Nanobody designs against human BAZ2A

Target, from human bromodomain adjacent to zinc finger domain protein 2A (BAZ2A): GSGSGDVMRRRIATPEEVRLPLQHGWRREVRIKKGSHRWQGETWYYGPCGKRMKQFPEVIKYLSRNVVHSVRREHFSFSPRMPVGDFFEERDTPEGLQWVQLSAEEIPSRIQAITGKRG

Starting binder, a nanobody (VHH): QVQLQESGGGLVQAGGSLRLSCAASGGTFNIDLRGWFRQAPGKEREFVAASFVGATDAYYADSVRGRFTISRDNAKNTVYLEMNSLKPEDTAVYYCAARDRRLTGGGGEYYIAFWGQGTQVTVSS

The two are predicted to dock like this:
């Protein structure tokens, strides 16, 4: 077919692969908030130096600009459905909107809400 | 508990080189990252370079990439910063830093658990 399409068919990283950077000084955060009656998630990475990266091309650039042997591009996923790292939820409180870190028990239900699947 | 001691700072002319050392003592078992930050007068402290313990990975700020090299001597529990092609804008107090893997904070450099007292580097034109 026209256009390779292989980017759309690339293997999806497993949770084990996505955990690898966290074992090497990276952090992964998922920020979840309620949009127009649907939960939305945004994934951020922090490199070992603390640089925040909000999208995959930034990770690619960071890996190319540093000496990185412990991880490769396939170990990163910006999917908010990937259950790796710290998850935060925006909640409406008497003091206003605040970010609350989710417990391990809360994360599966929030991931289901992001996908829009009947939970 | 973890103590960091920098050495090797000083005065050097532009284009020159210096090698900073940071010896660590105390319970370093949980330290997963060692690095260098710097602070010039009137400016915020900024990241310079870092090395991840247990791997050969090295990370650099854009302003020093290609000129500075971080390395480790695990037998001496010491991290080095070799600074070449120094410029007046590299003038700063350089701080050794260590991250404790158990102290997971939010993003940014706020999760650095231990700091040295700093060593002055002055680069004259």
């Amino acid at each position: 077919g026209s256009g390779s399409g292989d980017v759309m068919r690339r293997r999806i990283a497993t949770p084990e692969e996505v955990r690898l950077p966290l074992q090497h000084g990276w952090r992964r955060e998922v920020r979840i908030k309620k949009g127009s009656h649907r939960w939305q998630g945004e994934t951020w990475y922090y490199g070992p130096c603390g640089k925040r990266m909000k999208q995959f091309p930034e990770v690619i650039k960071y890996l190319s600009r540093n000496v990185v042997h412990s991880v490769r591009r396939e170990h990163f996923s910006f999917s908010p459905r990937m259950p790796v790292g710290d998850f935060f939820e925006e909640r409406d409180t008497p003091e206003g909107l605040q970010w609350v870190q989710l417990s391990a028990e809360e994360i599966p239900s929030r991931i289901q809400a992001i996908t829009g699947k009947r939970g | 508990q973890v103590q960091l001691q920098e050495s090797g700072g000083g005065l050097v002319q532009a284009g020159g080189s210096l090698r900073l050392s940071c010896a660590a003592s105390g319970g370093t078992f949980n330290i997963d990252l060692r690095g260098w930050f710097r602070q010039a007068p009137g400016k915020e402290r900024e990241f310079v370079a870092a090395s991840f313990v247990g791997a050969t990975d090295a990370y650099y700020a854009d302003s020093v990439r290609g000129r500075f090299t971080i390395s480790r001597d695990n037998a001496k529990n010491t991290v080095y910063l070799e600074m070449n092609s120094l410029k007046p804008e590299d003038t700063a107090v350089y701080y050794c830093a260590a991250r404790d893997r158990r102290l997971t904070g939010g993003g940014g450099e706020y999760y650095i658990a231990f700091w040295g007292q700093g060593t002055q580097v002055t680069v004259s034109s």

The site comprised the target's His24, Gly25 and strand residue Arg27, a loop carrying Pro48 and Cys49, and a helix bearing Tyr62 and Arg65 that led into the Asn66 to Ser70 loop. The binder met it with all three CDR loops and part of its framework. Residues were numbered sequentially along each chain, with no antibody numbering scheme. All complexes were modeled and all binding outcomes predicted from them; nothing was measured. Each design was made from, and compared with, the best so far, called the working design.

Design 1. If Phe52 to Met and Tyr59 to Glu were made together in CDR2, binding would probably be compromised. Phe52 had rested against the target's His24 and Gly25, while Tyr59 lay among its Pro48, Tyr62, Asn66 and Val68. The variant could not be placed reliably, so its contacts were unknown. Putting a charge where a ring had covered a partly nonpolar patch was a plausible cost, but the two mutations could not be separated. Neither was kept.

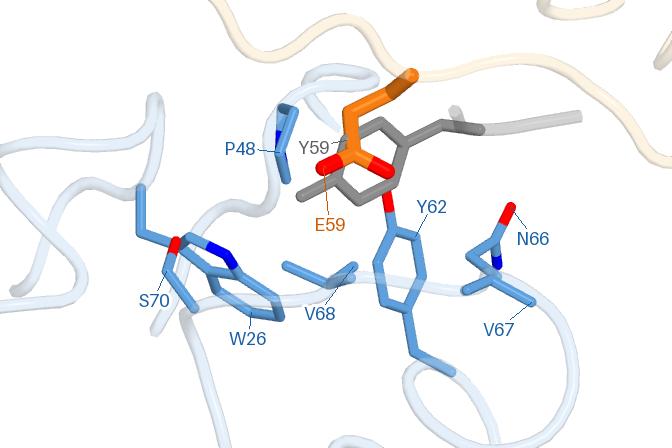
Binder Tyr59 to Glu near target Pro48, Tyr62, Asn66 and Val68, with the old side chain gray, the new one orange and target residues blue. Each close-up shows one of several predicted models, with close polar atoms joined by dashes; a bond that most other predictions lack is treated as absent in the text.

Design 2. With Gly106 to Tyr in CDR3, the predicted association deteriorated. The glycine backbone had hydrogen-bonded to the target's Arg27, and the tyrosine variant gave no dependable binding geometry. An aromatic ring may have suited this part of the loop poorly, though no contact showed why. Gly106 stayed.

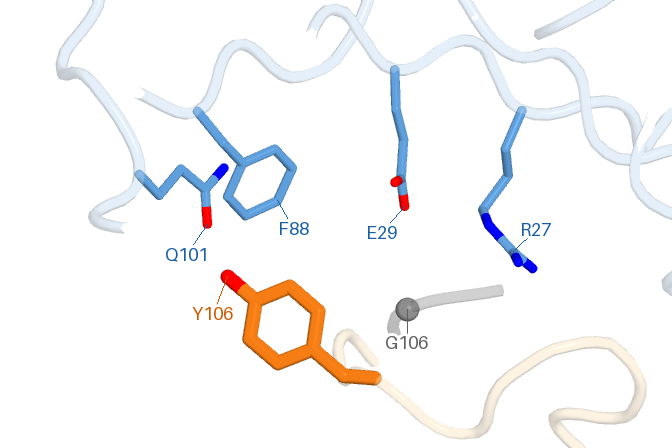
Binder Gly106 to Tyr, overlaid on the earlier pose, near target Arg27, Glu29, Phe88 and Gln101.

Design 3. Looking at Asp57 to Asn in CDR2 with Arg99 to Tyr in CDR3, the computed verdict was unfavorable. Asp57 had lain against the target's Val68 and Ser70, hydrogen-bonding to Ser70 and to the backbone of His69 and Ser70. Arg99 had touched the target's Gly25 and bonded to its backbone. The variant's position was uncertain. Asparagine lacks the charge that makes aspartate a strong acceptor, and tyrosine lacks arginine's flexible reach, so either could have been responsible. Both were dropped.

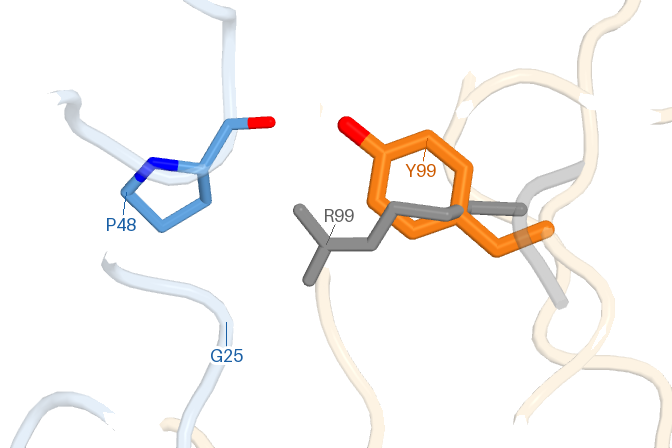
Binder Arg99 to Tyr, overlaid on the earlier pose, near target Gly25 and Pro48.

Design 4. If Ala58 to Thr were made in CDR2, binding would probably be about the same. Both residues formed a backbone-to-backbone hydrogen bond with the target's Val67. Such a bond does not use the side chain, which likely explained the tolerance. The working design kept alanine.

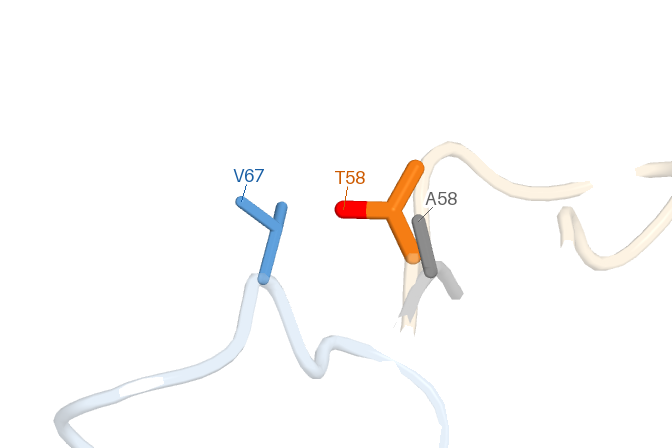
Binder Ala58 to Thr beside target Val67.

Design 5. With Asp57 to Gln and Gly106 to Glu, modeled binding weakened. No trustworthy complex emerged to show what became of Asp57's bonds to the target's His69 and Ser70, or Gly106's bond to its Arg27. Glutamine is longer than aspartate and neutral, so it may have fitted that loop poorly, but the glutamate could also have contributed. The pair was discarded.

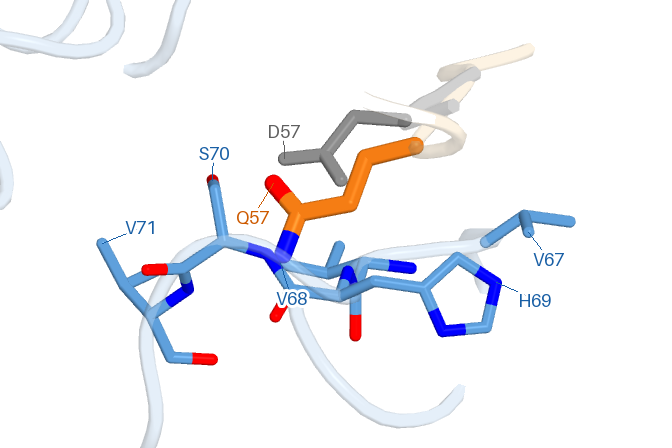
Binder Asp57 to Gln, overlaid on the earlier pose, beside the target's Val67 to Val71 stretch.

Design 6. For Phe52 to Lys with Tyr111 to Ile in CDR3, the predicted verdict was unfavorable. The original rings had leaned on the target, Phe52 on His24 and Gly25, and Tyr111 on Arg27. The variant had no well-defined placement. Lysine brought a charge to a packing position, and isoleucine removed a flat face of the kind that can lie along arginine; either might have cost binding. The starting sequence remained the working design.

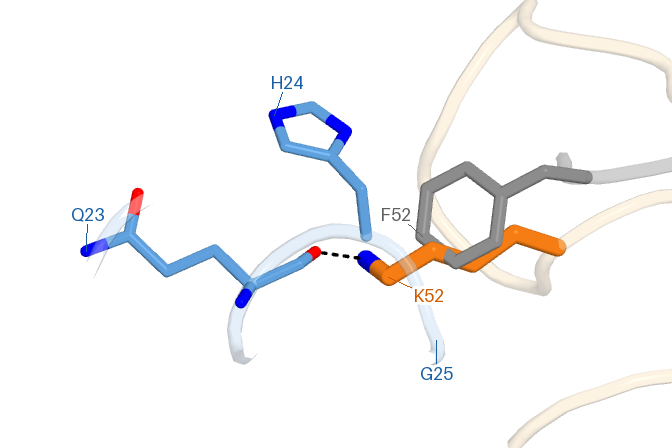
Binder Phe52 to Lys near target Gln23, His24 and Gly25.

Design 7. If Thr56 to Asp in CDR2 and Gly106 to Arg were made together, binding would probably be improved. Asp56 only grazed the target's Val67 and His69, as threonine had. Arg106 lost the glycine's backbone bond to the target's Arg27 and found no stable partner. These contacts did not explain the gain, and neither mutation could be credited alone, but position 106 evidently could accept a large side chain. Both entered the working design.

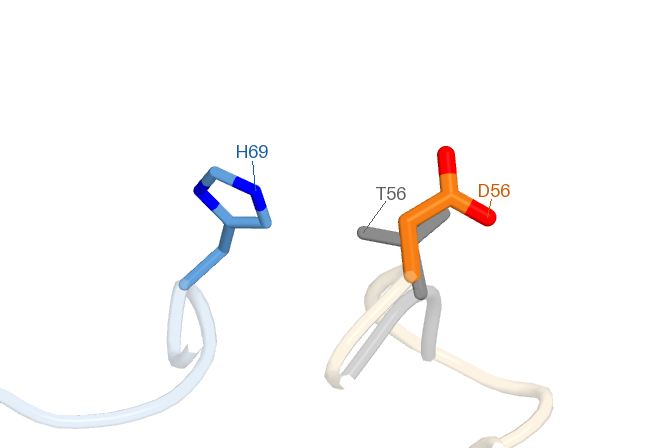
Binder Thr56 to Asp beside target His69.

Design 8. With Asn30 to Ser in CDR1, the predicted association held about level. Neither residue made lasting contact with the target, consistent with a position outside the interface. Asn30 was retained.

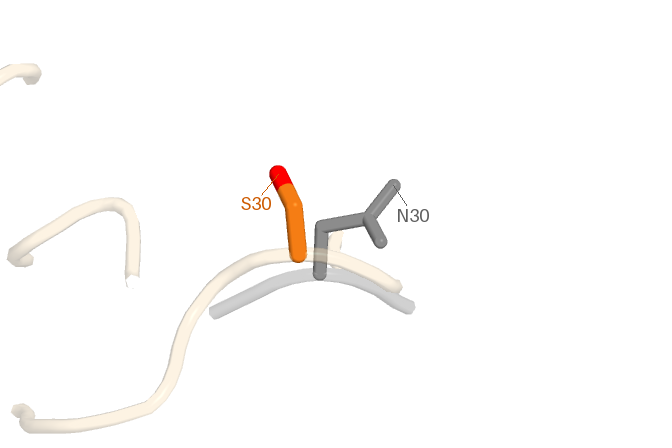
Binder Asn30 to Ser, with the old binder overlaid on the new pose and no target residue close enough to draw.

Design 9. Looking at Phe52 to Tyr with Tyr59 to Leu, the computed verdict was strongly unfavorable. In the working design, Phe52 touched the target's His24, and Tyr59 still spanned its Pro48, Tyr62, Asn66 and Val68. The variant could not be positioned with confidence. As in design 1, the loss accompanied removal of Tyr59, hinting that its broad ring mattered and that a nonpolar replacement was not enough. Both designs also changed position 52, however. Neither mutation was kept.

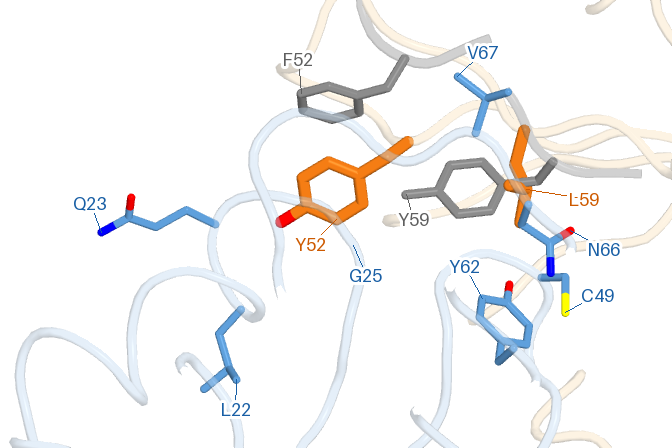
Binder Tyr59 to Leu and Phe52 to Tyr, with target Gln23, Gly25, Cys49, Tyr62 and Asn66 among the residues drawn.

Design 10. If Ala55 to Gln were made in CDR2, binding would probably be compromised. Alanine had brushed the target's Ser70, and glutamine brushed both Ser70 and His24. Such faint contacts left the loss largely unexplained, although a longer polar side chain may have paid for approaching the target without gaining a hydrogen bond. Ala55 stayed.

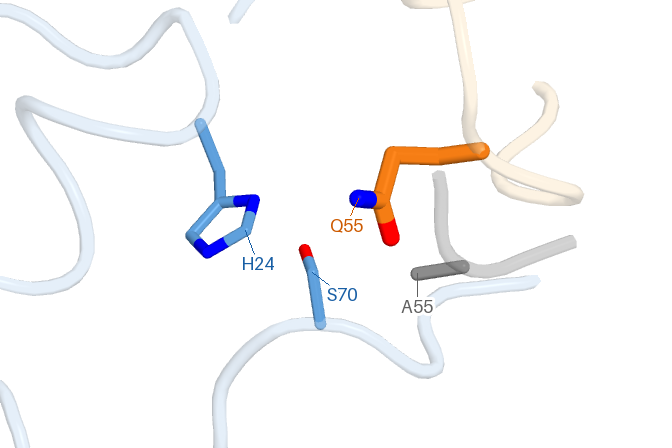
Binder Ala55 to Gln near target His24 and Ser70.

Design 11. With Phe52 to Leu, the predicted association improved greatly. Leucine sat against the target's His24, just as phenylalanine had, so no new partner accounted for the gain. A compact, branched, nonpolar side chain may simply have fitted there better and let the neighboring CDR2 residues settle. This mutation was made alone, so the credit was its own, and it joined the working design.

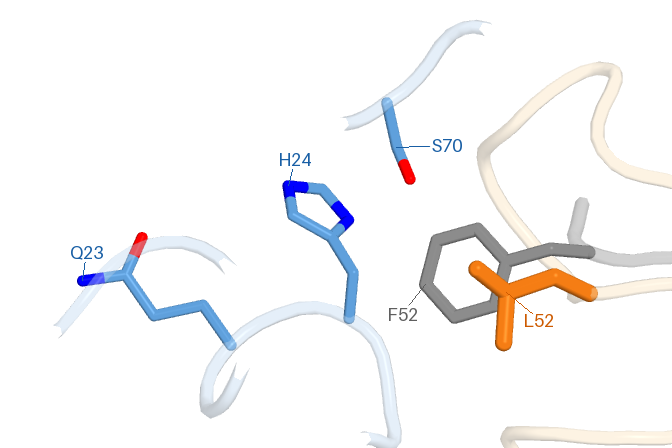
Binder Phe52 to Leu near target Gln23, His24 and Ser70.

Design 12. For Asp56 to Thr, a return to the starting residue, the modeled verdict was strongly unfavorable. Asp56 had by now come to rest against the target's His69, whereas the threonine variant had no reliable pose. This isolated a preference for aspartate and suggested that it had contributed in design 7. Its negative charge may have suited the histidine and the generally basic target, though no salt bridge was seen. Asp56 was kept.

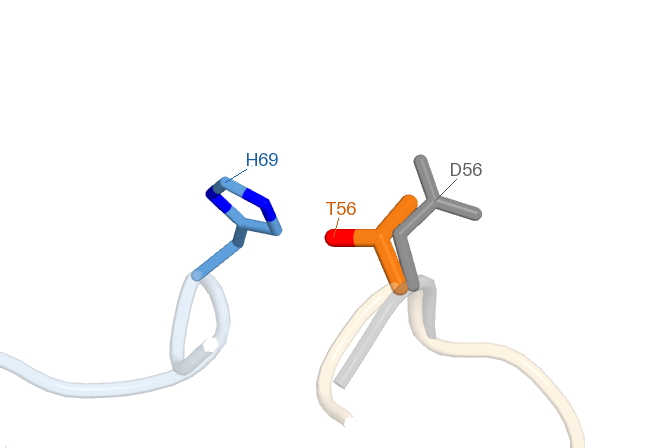
Binder Asp56 to Thr, overlaid on the earlier pose, beside target His69.

Design 13. If Asp57 to Glu and Thr104 to Ile in CDR3 were made, binding would probably be severely compromised. Asp57 had kept its hydrogen bonds to the target's His69 and Ser70, while Thr104 only skimmed its Arg27. The variant's placement was unresolved. Glutamate preserves the charge but adds a carbon, so together with designs 3 and 5 this suggested a need for both aspartate's length and its charge. Each of those designs carried a second mutation, leaving that unproven. The working design was unchanged.

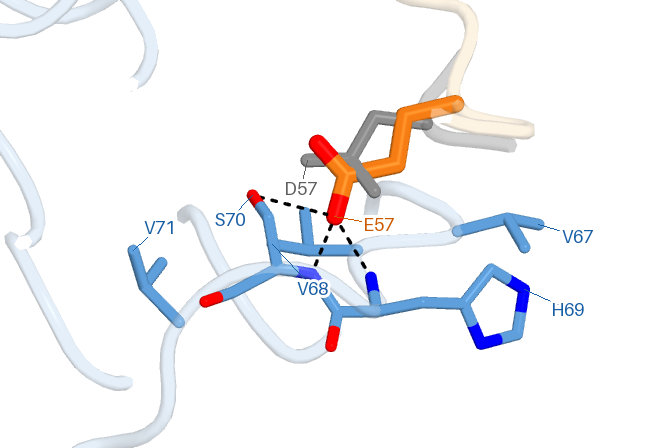
Binder Asp57 to Glu beside target Val67, Val68, His69, Ser70 and Val71.

Design 14. With Leu33 to Phe in CDR1 and Leu52 to His, the predicted association deteriorated sharply. Phe33 retained leucine's contact with the target's Pro48 and also reached its His24 and Gly25. His52 stayed against the target's His24 and added a hydrogen bond to it. Elsewhere, the binder's Arg99 lost a bond it had been making to the target's Pro48 backbone. The two rings may have crowded this patch and displaced Arg99; in any case, added contacts had not meant a better prediction. Both leucines stayed.

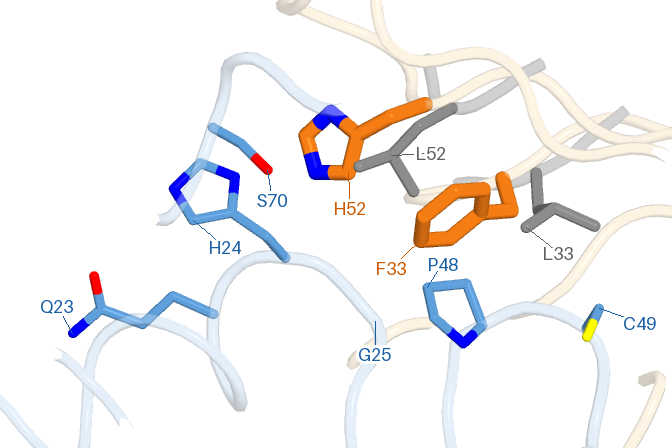
Binder Leu33 to Phe and Leu52 to His near target His24, Gly25, Pro48 and Cys49.

Design 15. Looking at Leu52 to Phe with Thr104 to Ser, the computed verdict was unfavorable. Phenylalanine touched the target's Gly25 as well as His24, and serine gave up threonine's marginal contact with its Arg27. Given design 11, the restored ring was the likelier cause, although a share from serine could not be excluded. Neither was carried forward.

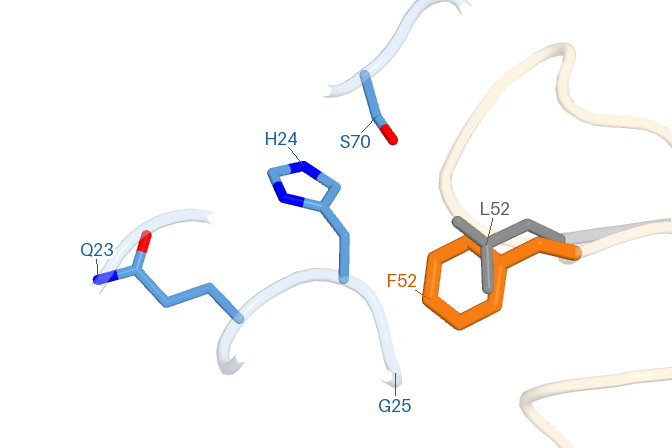
Binder Leu52 to Phe near target Gln23, His24, Gly25 and Ser70.

Design 16. If Glu109 to Asp and Tyr110 to Phe were made in CDR3, binding would probably be little changed. Glu109 had no consistent partner, and Asp109 just reached the target's Arg27. Tyr110 had covered the target's Cys49 and Gly50 and hydrogen-bonded to the Cys49 backbone. Phe110 lost that bond but kept the packing and extended it to Pro48, suggesting that the ring mattered more than the hydroxyl. The pair was not adopted.

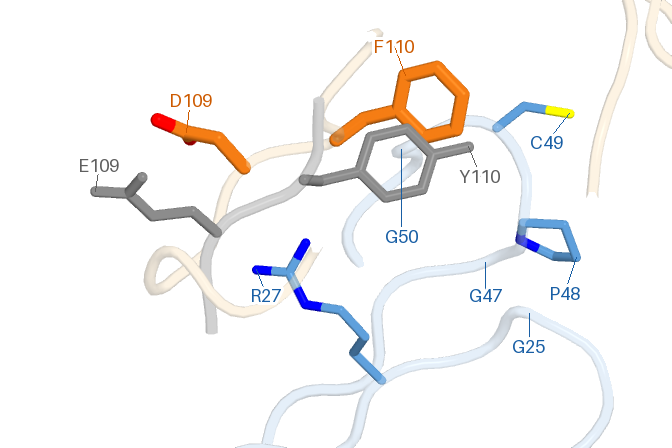
Binder Tyr110 to Phe and Glu109 to Asp near target Arg27, Pro48, Cys49 and Gly50.

Design 17. With Thr104 to Pro and Gly105 to Arg in CDR3, the predicted association improved. Proline gave up threonine's slight contact with the target's Arg27. Gly105 had made no steady contact, but Arg105 hydrogen-bonded to the target's Gly25 backbone and, through its own backbone, to Arg27. These bonds offered a plausible explanation, and proline may have stiffened a glycine-rich loop, though neither mutation was tried alone. Both were kept.

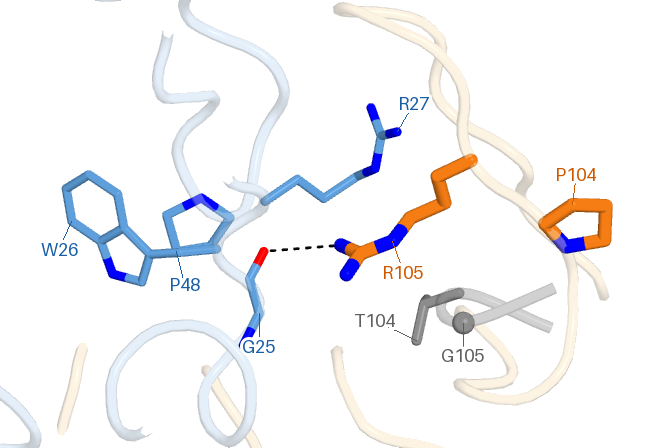
Binder Gly105 to Arg and Thr104 to Pro, with the old binder overlaid on the new pose, near target Gly25, Trp26, Arg27 and Pro48.

Design 17 was the best overall. It carried Phe52 to Leu, Thr56 to Asp, Thr104 to Pro, Gly105 to Arg and Gly106 to Arg. It was predicted to bind far better than the starting nanobody, with moderate confidence in the modeled interface.

Final binder: QVQLQESGGGLVQAGGSLRLSCAASGGTFNIDLRGWFRQAPGKEREFVAASLVGADDAYYADSVRGRFTISRDNAKNTVYLEMNSLKPEDTAVYYCAARDRRLPRRGGEYYIAFWGQGTQVTVSS

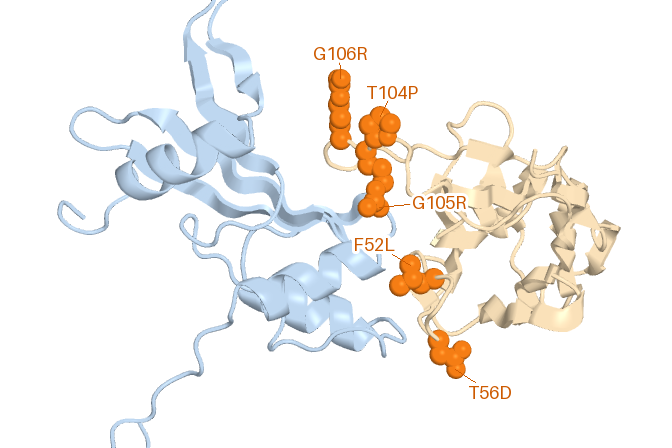
The whole final complex, with the target pale blue, the binder pale orange and the side chains that differ from the start as orange spheres.

For this target, the predictions favored an interface centered on the binder's CDR2. The clearest preferences were compact, nonpolar leucine at 52, against the target's His24, and aspartate over threonine at 56, near its His69. Evidence from paired mutations also favored keeping the short, charged Asp57 for the target's His69 and Ser70 loop, and the broad Tyr59 ring for the patch formed by its Pro48, Cys49, Tyr62, Asn66 and Val68. Binder positions 58 and 60 supplied backbone bonds to the target's Val67 and Asn66, with alanine or threonine acceptable at 58. The binder's Asp62, never varied, formed a salt bridge with the target's Arg65, although the binder's own Arg65 placed a like charge nearby.

Around the target's Pro48 to Gly50 loop, the favored binder offered nonpolar surfaces from Leu33, the untested Phe47 and an aromatic ring at 110, along with Arg99 bonding to the Pro48 backbone. The predictions also favored Pro104 and Arg105 as a pair, with the arginine engaging the target's Gly25 and Arg27, while the backbone of the binder's Gly107 bonded to the target's Glu29. They argued against phenylalanine at 52, glutamine at 55, threonine at 56 and tyrosine at 106 and, less directly, against replacing Asp57 or Tyr59 or crowding the target's His24 with rings at both 33 and 52.